Biochemist: The target is a type II toxin-antitoxin system RelE/ParE family toxin from Chloroflexota.

Its sequence is: MPTYEVLLRRRAEKQLDRVPYADHLRIVQALLALQDEPRPAGCRKLFDAIYRIRVGAYRIVYKVDDEKKQVVVGKIARRREDTYKGIGGLFQ

The starting nanobody, numbered sequentially along its chain, is: EVQLQASGGGLVQAGGSLRLSCAASRSISTFRSTGWYRQAPGKQRELVASIRRGGGTDYPDSVKGRFAISRDNAENTVYLQMNSLKPEDTAVYYCNTLVEGYTFFWGQGTQVTVSS

In silico complex, binder last:
Amino acid sequence: MPTYEVLLRRRAEKQLDRVPYADHLRIVQALLALQDEPRPAGCRKLFDAIYRIRVGAYRIVYKVDDEKKQVVVGKIARRREDTYKGIGGLFQ
Amino acid sequence: EVQLQASGGGLVQAGGSLRLSCAASRSISTFRSTGWYRQAPGKQRELVASIRRGGGTDYPDSVKGRFAISRDNAENTVYLQMNSLKPEDTAVYYCNTLVEGYTFFWGQGTQVTVSS
């Protein structure tokens, strides 16, 4: 059984729906992997409990709540569209 | 809420076959995808098969050609046919479904043991 629950905010859900077929499974697998290890090798802490991982050309921005054992995904975007301005608001 | 019940594991000799079943508490035709995962002692959980709503399937190279995922929408069940089993396939096997909103649900595991 997984240790953490992974939840997508509505923005991230919509972004994932628009990901091309070839990349979609890879991103879903990365999200599932966060259930067992929310801070995988290669993740980058942005601030507070907010992290970023890379999956091919995509970046996944998420927040980890270790007390509730939850990972909340706030953004899924291509590398060149990856900005950190306003990241705190992704989880409001 | 989705409940998943995995079954069909057991002890089998190398070269043998097993068929795993994952029964769902509601219609599997509405799930975005369903997958089978396995975890051996001391290893991370890994995907071994997935099937998406449209019927597309995916397998890692380690099981491609030996494992086949399928579904029966009328029975709300997803199957994993495992052929040419090897001792390295020994693991607890879990089914998982991805529903609307990208919510993941896991079933209880079923043990598969392949003896040499």

Structural biologist: All structures and binding effects here are computed, not measured.

Biochemist: Does the nanobody variant with Ser50Lys and Phe104Tyr show enhanced affinity over the start?

Structural biologist: No, predicted affinity is diminished. In CDR3, Phe104 nestles against the target's Val6, Val28, Leu31 and Leu32, while Ser50 in CDR2 grazes target Leu25. The variant has no reliable modelled position. A hydroxyl and a charge may both sit poorly against such greasy residues.

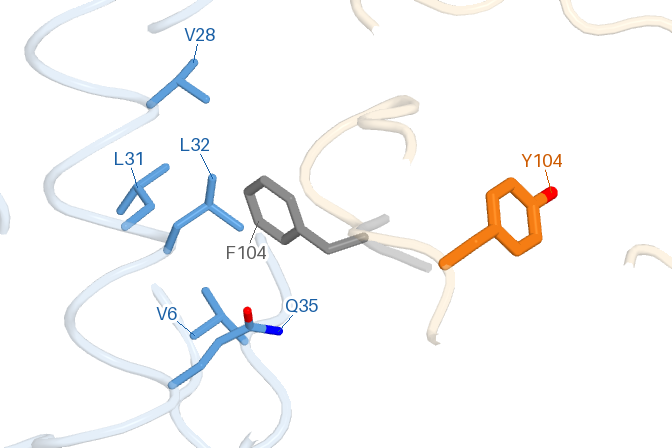
Phe104Tyr overlaid on the earlier pose near target Val6, Val28, Leu31 and Leu32, with the old side chain gray, the new orange and the target's residues blue. In every panel, a dashed line is a polar contact in that particular model; only those that persist from model to model count as bonds in the text.

Biochemist: What do Tyr102Ser and Phe104Tyr do to affinity?

Structural biologist: They lower it, by prediction. Tyr102 in CDR3 lies against the target's Leu8, Glu13, Leu16 and Asp17, and hydrogen-bonds to Asp17 and His24. Serine probably cannot span that surface, but the variant's placement is uncertain and either edit could be responsible.

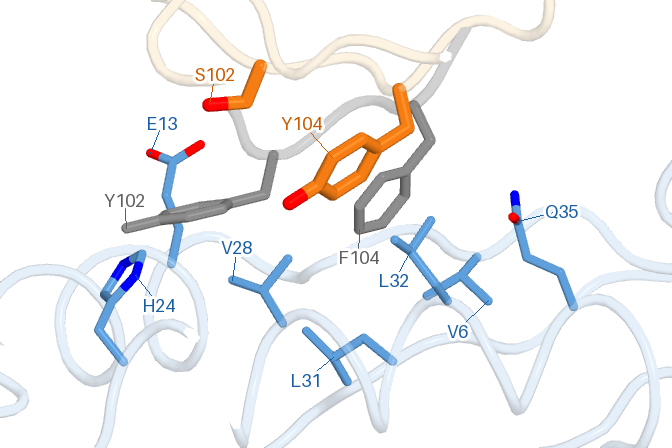
Tyr102Ser and Phe104Tyr overlaid on the earlier pose, near target Val6, Glu13, His24 and Val28.

Biochemist: With Asp58Met and Phe104Leu, does the binder become less sticky?

Structural biologist: Yes, it is predicted to be less sticky. Asp58 in CDR2 originally rests on target Leu25, which methionine should suit. Suspicion therefore falls on losing the Phe104 ring, although no dependable complex emerges to confirm it.

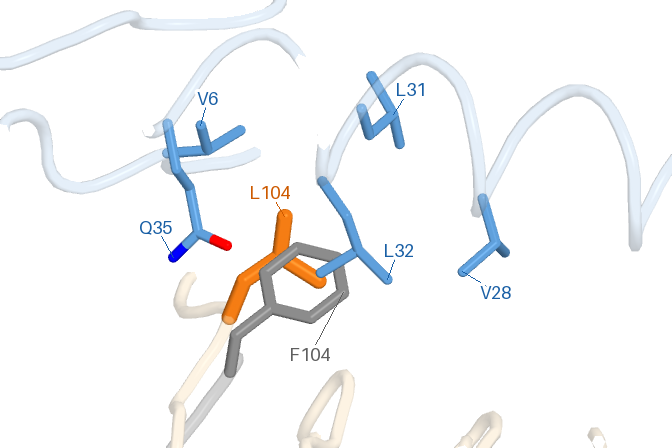
Phe104Leu among target Val6, Val28, Leu31, Leu32 and Gln35.

Biochemist: Do Leu98Ile and Phe104Asp improve binding over the start?

Structural biologist: No, predicted binding declines. Leu98 in CDR3 originally touches target Val28, and isoleucine branches differently. The variant has no convincing fit, plausibly because aspartate would have to shed water to enter the hydrophobic patch that holds Phe104.

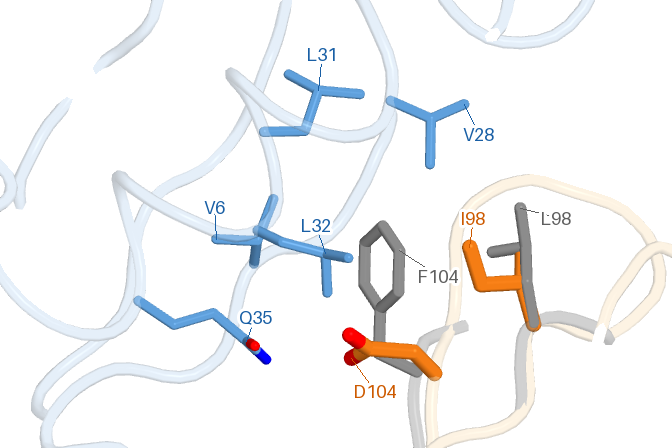
Phe104Asp and Leu98Ile overlaid on the earlier pose, near target Val6, Val28, Leu31 and Leu32.

Biochemist: Do Asp58Tyr and Tyr102Leu weaken or strengthen the grip?

Structural biologist: They greatly strengthen the predicted grip, making this the best design so far. Tyr58 keeps the contact with target Leu25, probably a better partner for a ring than for a charge. Leu102 gives up tyrosine's hydrogen bonds and only skims the target.

Elsewhere, binder Arg32 gains a salt bridge to target Glu13, and binder Ser33 replaces Leu98 against target Val28. Either edit could drive the gain.

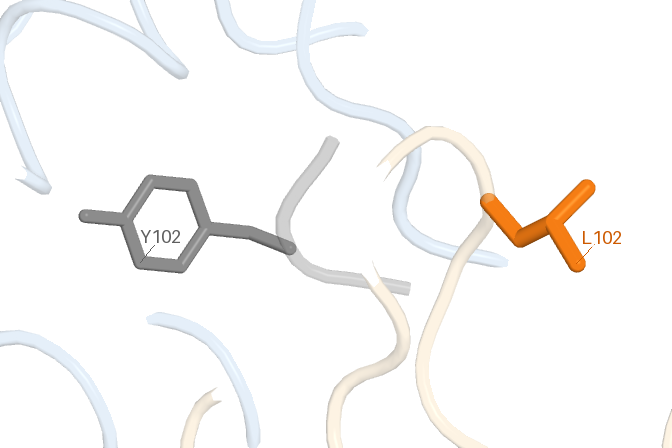
Tyr102Leu with the old binder overlaid on the new pose, and no target residue close enough to draw.

Biochemist: Is adding Gly56Asp and Leu98Ser beneficial, detrimental or neutral?

Structural biologist: Strongly detrimental, as computed. Beforehand, the backbone of Gly56 in CDR2 hydrogen-bonds to target Tyr21, and Leu98 just brushes target Leu16. The variant cannot be placed reliably. Serine might remove hydrophobic support for CDR3, but these contacts don't settle the cause.

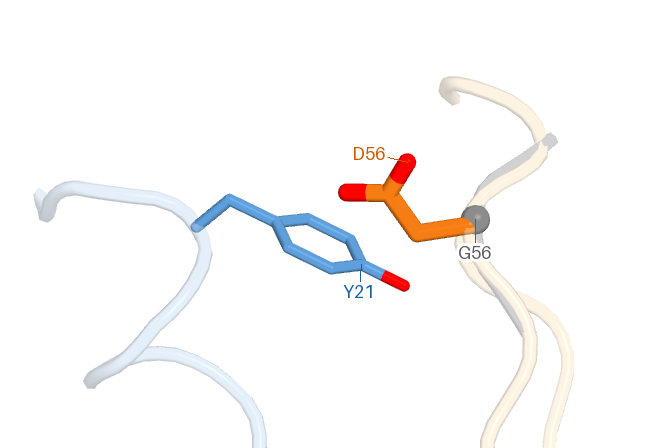
Gly56Asp overlaid on the earlier pose beside target Tyr21.

Biochemist: Do Thr57Tyr and Leu102Gln enhance affinity over the best design so far?

Structural biologist: No, predicted affinity is comparable, and neither is kept. Position 57 in CDR2 bonds to target Tyr21 through its backbone, which tyrosine does too. Gln102, like leucine, only grazes target Val6, Leu7, Leu8 and Glu13, suggesting that neither side chain contributes much.

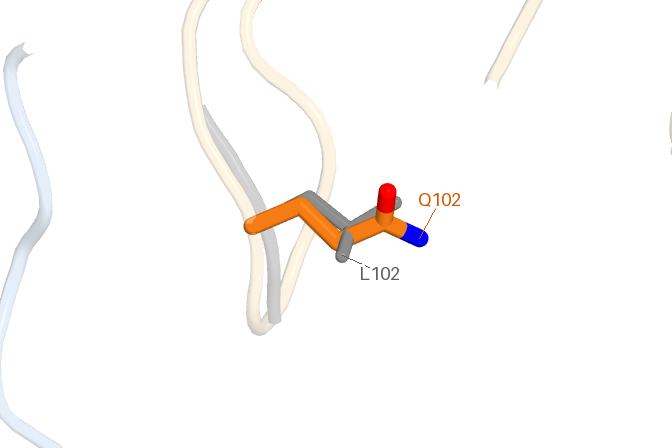
Leu102Gln, with no target residue near enough to draw.

Biochemist: What do Thr57Trp and Phe104Ser do to affinity?

Structural biologist: They sharply lower predicted affinity, leaving no trustworthy pose. Position 57 can keep its backbone bond to target Tyr21 while carrying a ring, so Phe104Ser is the likelier cause. Small, polar serine can hardly cover the target's Val6, Val28, Leu31, Leu32 and Gln35 as phenylalanine does.

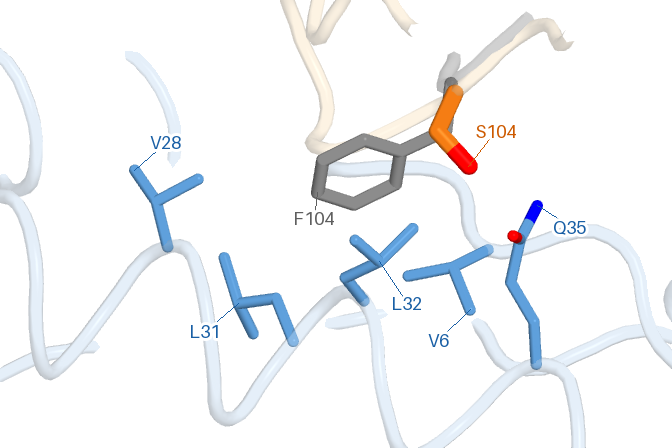
Phe104Ser overlaid on the earlier pose, near target Val6, Val28, Leu31 and Leu32.

Biochemist: With Val99Ile and Leu102Phe, does the binder become less sticky?

Structural biologist: Yes, far less sticky in the prediction. Both original CDR3 residues touch the target only lightly, around its Glu13, and the variant's placement is unresolved. Extra bulk might disturb the loop, but such faint contacts don't explain so large a loss.

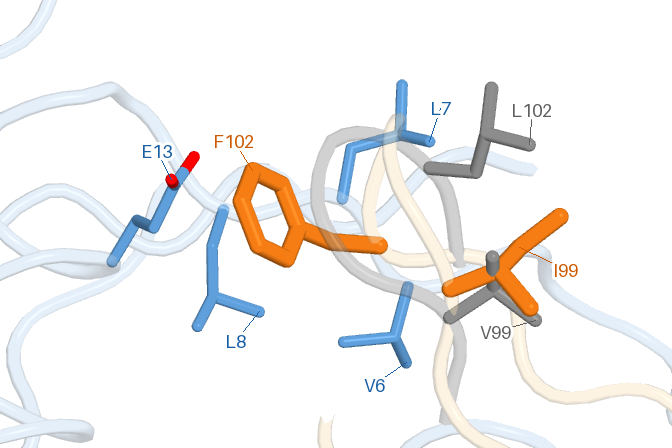
Leu102Phe and Val99Ile near target Val6, Leu7, Leu8 and Glu13.

Biochemist: Compared with the best design so far, do Ser33Asn and Val99Ile improve binding?

Structural biologist: No, modelled binding declines. Asn33 in CDR1 keeps serine's contact with target Val28, while Ile99 loses valine's slight touch on target Glu13. A polar amide may be a poor neighbour for Val28, though the edits aren't separated.

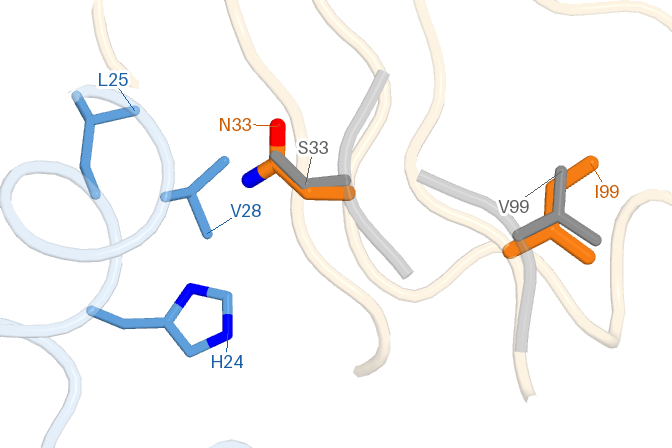
Ser33Asn and Val99Ile with target His24, Leu25 and Val28.

Biochemist: Do Gly56Phe and Glu100Thr weaken or strengthen the grip?

Structural biologist: They weaken the expected grip. Phe56 leans on target Tyr21 but lacks glycine's backbone hydrogen bond to it, and that exchange may be unfavourable. In CDR3, position 100 scarcely reaches target Glu13 with either side chain.

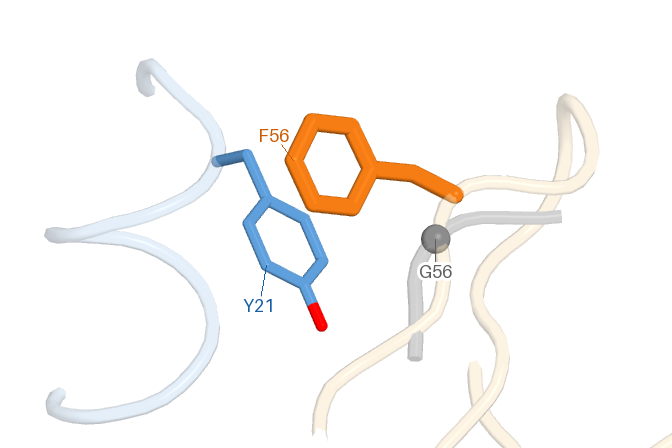
Gly56Phe beside target Tyr21.

Biochemist: Which label fits Gly56Asp with Thr103Gly: beneficial, detrimental or neutral?

Structural biologist: Beneficial, by prediction, and both edits carry forward. Asp56 keeps the backbone bond to target Tyr21 and also presses against it. Binder Ser50 gains hydrogen bonds to that tyrosine as Thr57 loses its own.

In CDR3, Gly103 gives up threonine's contact with target Glu5 and its bond to the target's Val6 backbone, perhaps in exchange for a loop that settles more easily. Since Asp56 is acceptable here, its earlier setback points toward Leu98Ser.

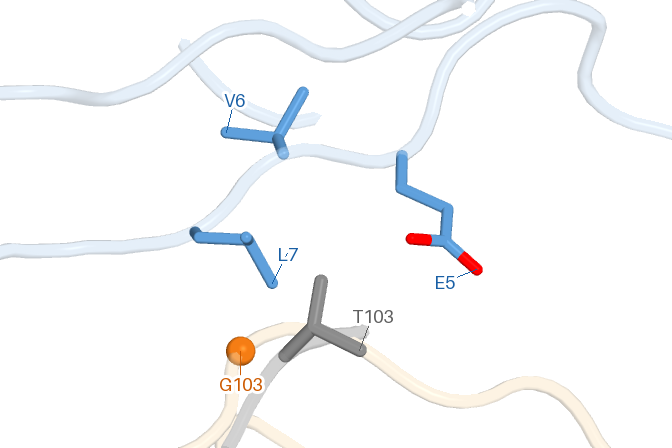
Thr103Gly near target Glu5, Val6 and Leu7.

Biochemist: Do Arg32Tyr and Ser50Glu enhance affinity over this new design?

Structural biologist: No, predicted affinity is greatly diminished. Arg32 in CDR1 forms salt bridges with target Glu13 and Asp17. Tyrosine touches both but has no positive charge to offer, a likely cost. Glu50 also trades serine's bonds to target Tyr21 for a bond to target His24 and contact with Leu25.

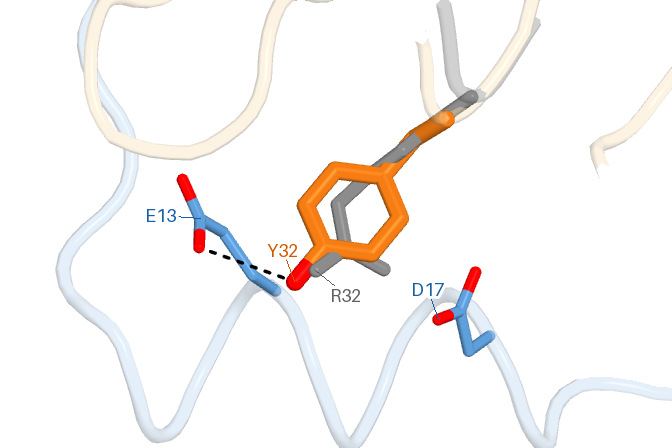
Arg32Tyr beside target Glu13 and Asp17.

Biochemist: What do Arg32Asp and Phe104Leu do to affinity?

Structural biologist: They lower computed affinity steeply. Asp32 bonds to target His24, but loses both salt bridges and brings a negative charge close to target Asp17. Leu104 makes a backbone bond with target Val6 and retains much of the hydrophobic patch, yet misses Val28. Repulsion and reduced coverage may both matter, despite a new salt bridge from binder Arg53 to target Asp17.

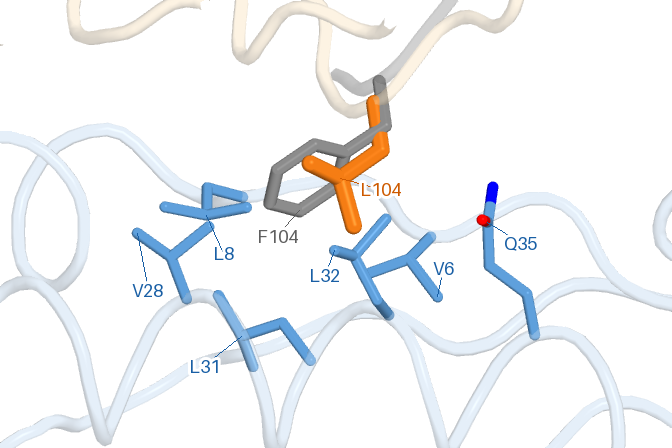
Phe104Leu among target Val6, Leu8, Val28, Leu31 and Leu32.

Biochemist: With Arg32His and Arg52Trp, does the binder become less sticky?

Structural biologist: Yes, less sticky as modelled. Mostly uncharged, His32 offers a hydrogen bond to target Asp17 in place of the salt bridges. In CDR2, Trp52 lies against target His24 and Val28, but loses arginine's contact with target Tyr21 and its bond to the Val19 backbone. Either lost arginine could account for the decline.

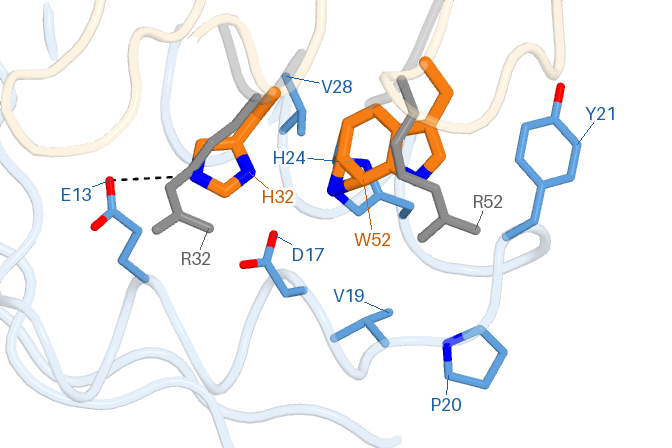
Arg52Trp and Arg32His near target Glu13, Asp17, Val19, Tyr21, His24 and Val28.

Biochemist: Do Asp56Ser and Leu102Ile improve binding over the best design so far?

Structural biologist: No, predicted binding declines. Ile102 gains a backbone hydrogen bond with target Leu8. However, Ser56 hardly reaches target Tyr21, and binder Ser50 loses a bond to it too. Loosening around that tyrosine seems to outweigh the gain.

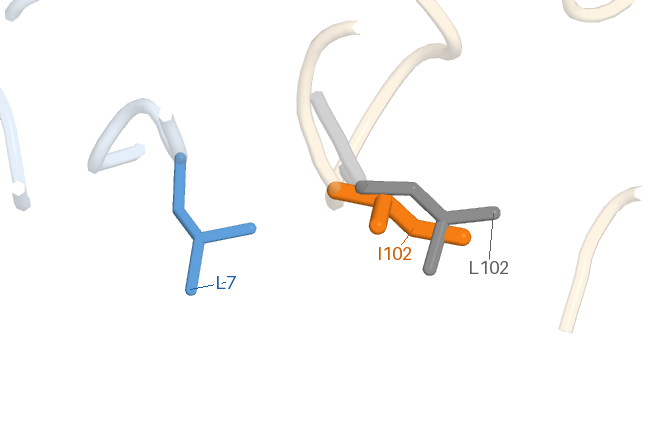
Leu102Ile beside target Leu7.

Biochemist: Do Ile28Val and Ser33Tyr weaken or strengthen the grip?

Structural biologist: They strengthen the predicted grip, and both CDR1 edits are kept. Ser33 by now only brushes target His24 and Val28, whereas Tyr33 sits against that valine. Binder position 28 has no stable target contact before or after, so the ring is the likelier contributor, though it isn't tested alone.

Binder Leu102 also gains a backbone bond with target Leu8, while binder Thr57 takes over from Ser50 in bonding to target Tyr21.

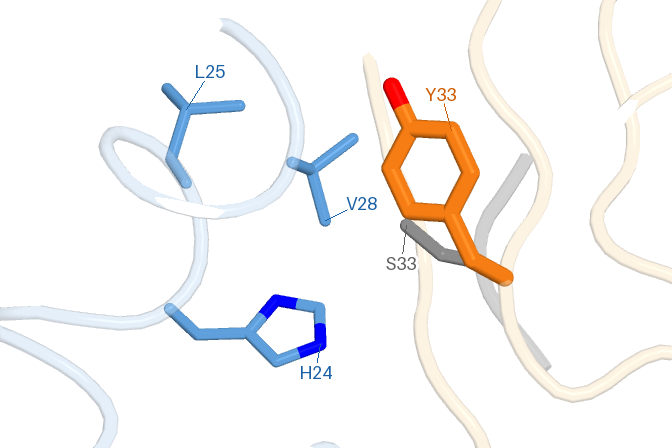
Ser33Tyr near target His24, Leu25 and Val28.

Biochemist: Which design is best overall?

Structural biologist: This last one, predicted to bind far better than the start. It carries Ile28Val, Ser33Tyr, Gly56Asp, Asp58Tyr, Tyr102Leu and Thr103Gly, and its interface is modelled with confidence.

Its sequence is: EVQLQASGGGLVQAGGSLRLSCAASRSVSTFRYTGWYRQAPGKQRELVASIRRGGDTYYPDSVKGRFAISRDNAENTVYLQMNSLKPEDTAVYYCNTLVEGLGFFWGQGTQVTVSS

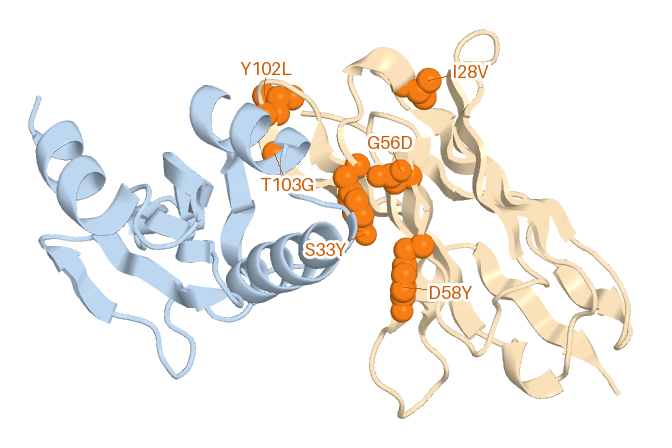
The final complex, with the target pale blue, the binder pale orange and side chains that differ from the start as orange spheres.

Biochemist: What does this target want from a binder?

Structural biologist: The predictions favour hydrophobic coverage flanked by matching charge and hydrogen bonds, though paired edits make each preference an inference. On the binder, they favour phenylalanine at 104 to cover target Val6, Leu8, Val28, Leu31 and Leu32, and arginine at 32 to pair with target Glu13 and Asp17.

Tyrosines at binder positions 33 and 58 suit the target's helical Val28 and Leu25, respectively. Binder Arg52, Asp56 and the Thr57 backbone hold the target loop at Val19 and Tyr21. In CDR3, Leu98 rests on target Leu8, while the backbone on either side of Gly103 bonds to the target's strand.

The predictions argue against smaller or more polar residues at binder position 104, a neutral or acidic residue at 32, a charge at 50, serine at 98, phenylalanine at 102, and edits that loosen the hold on target Tyr21.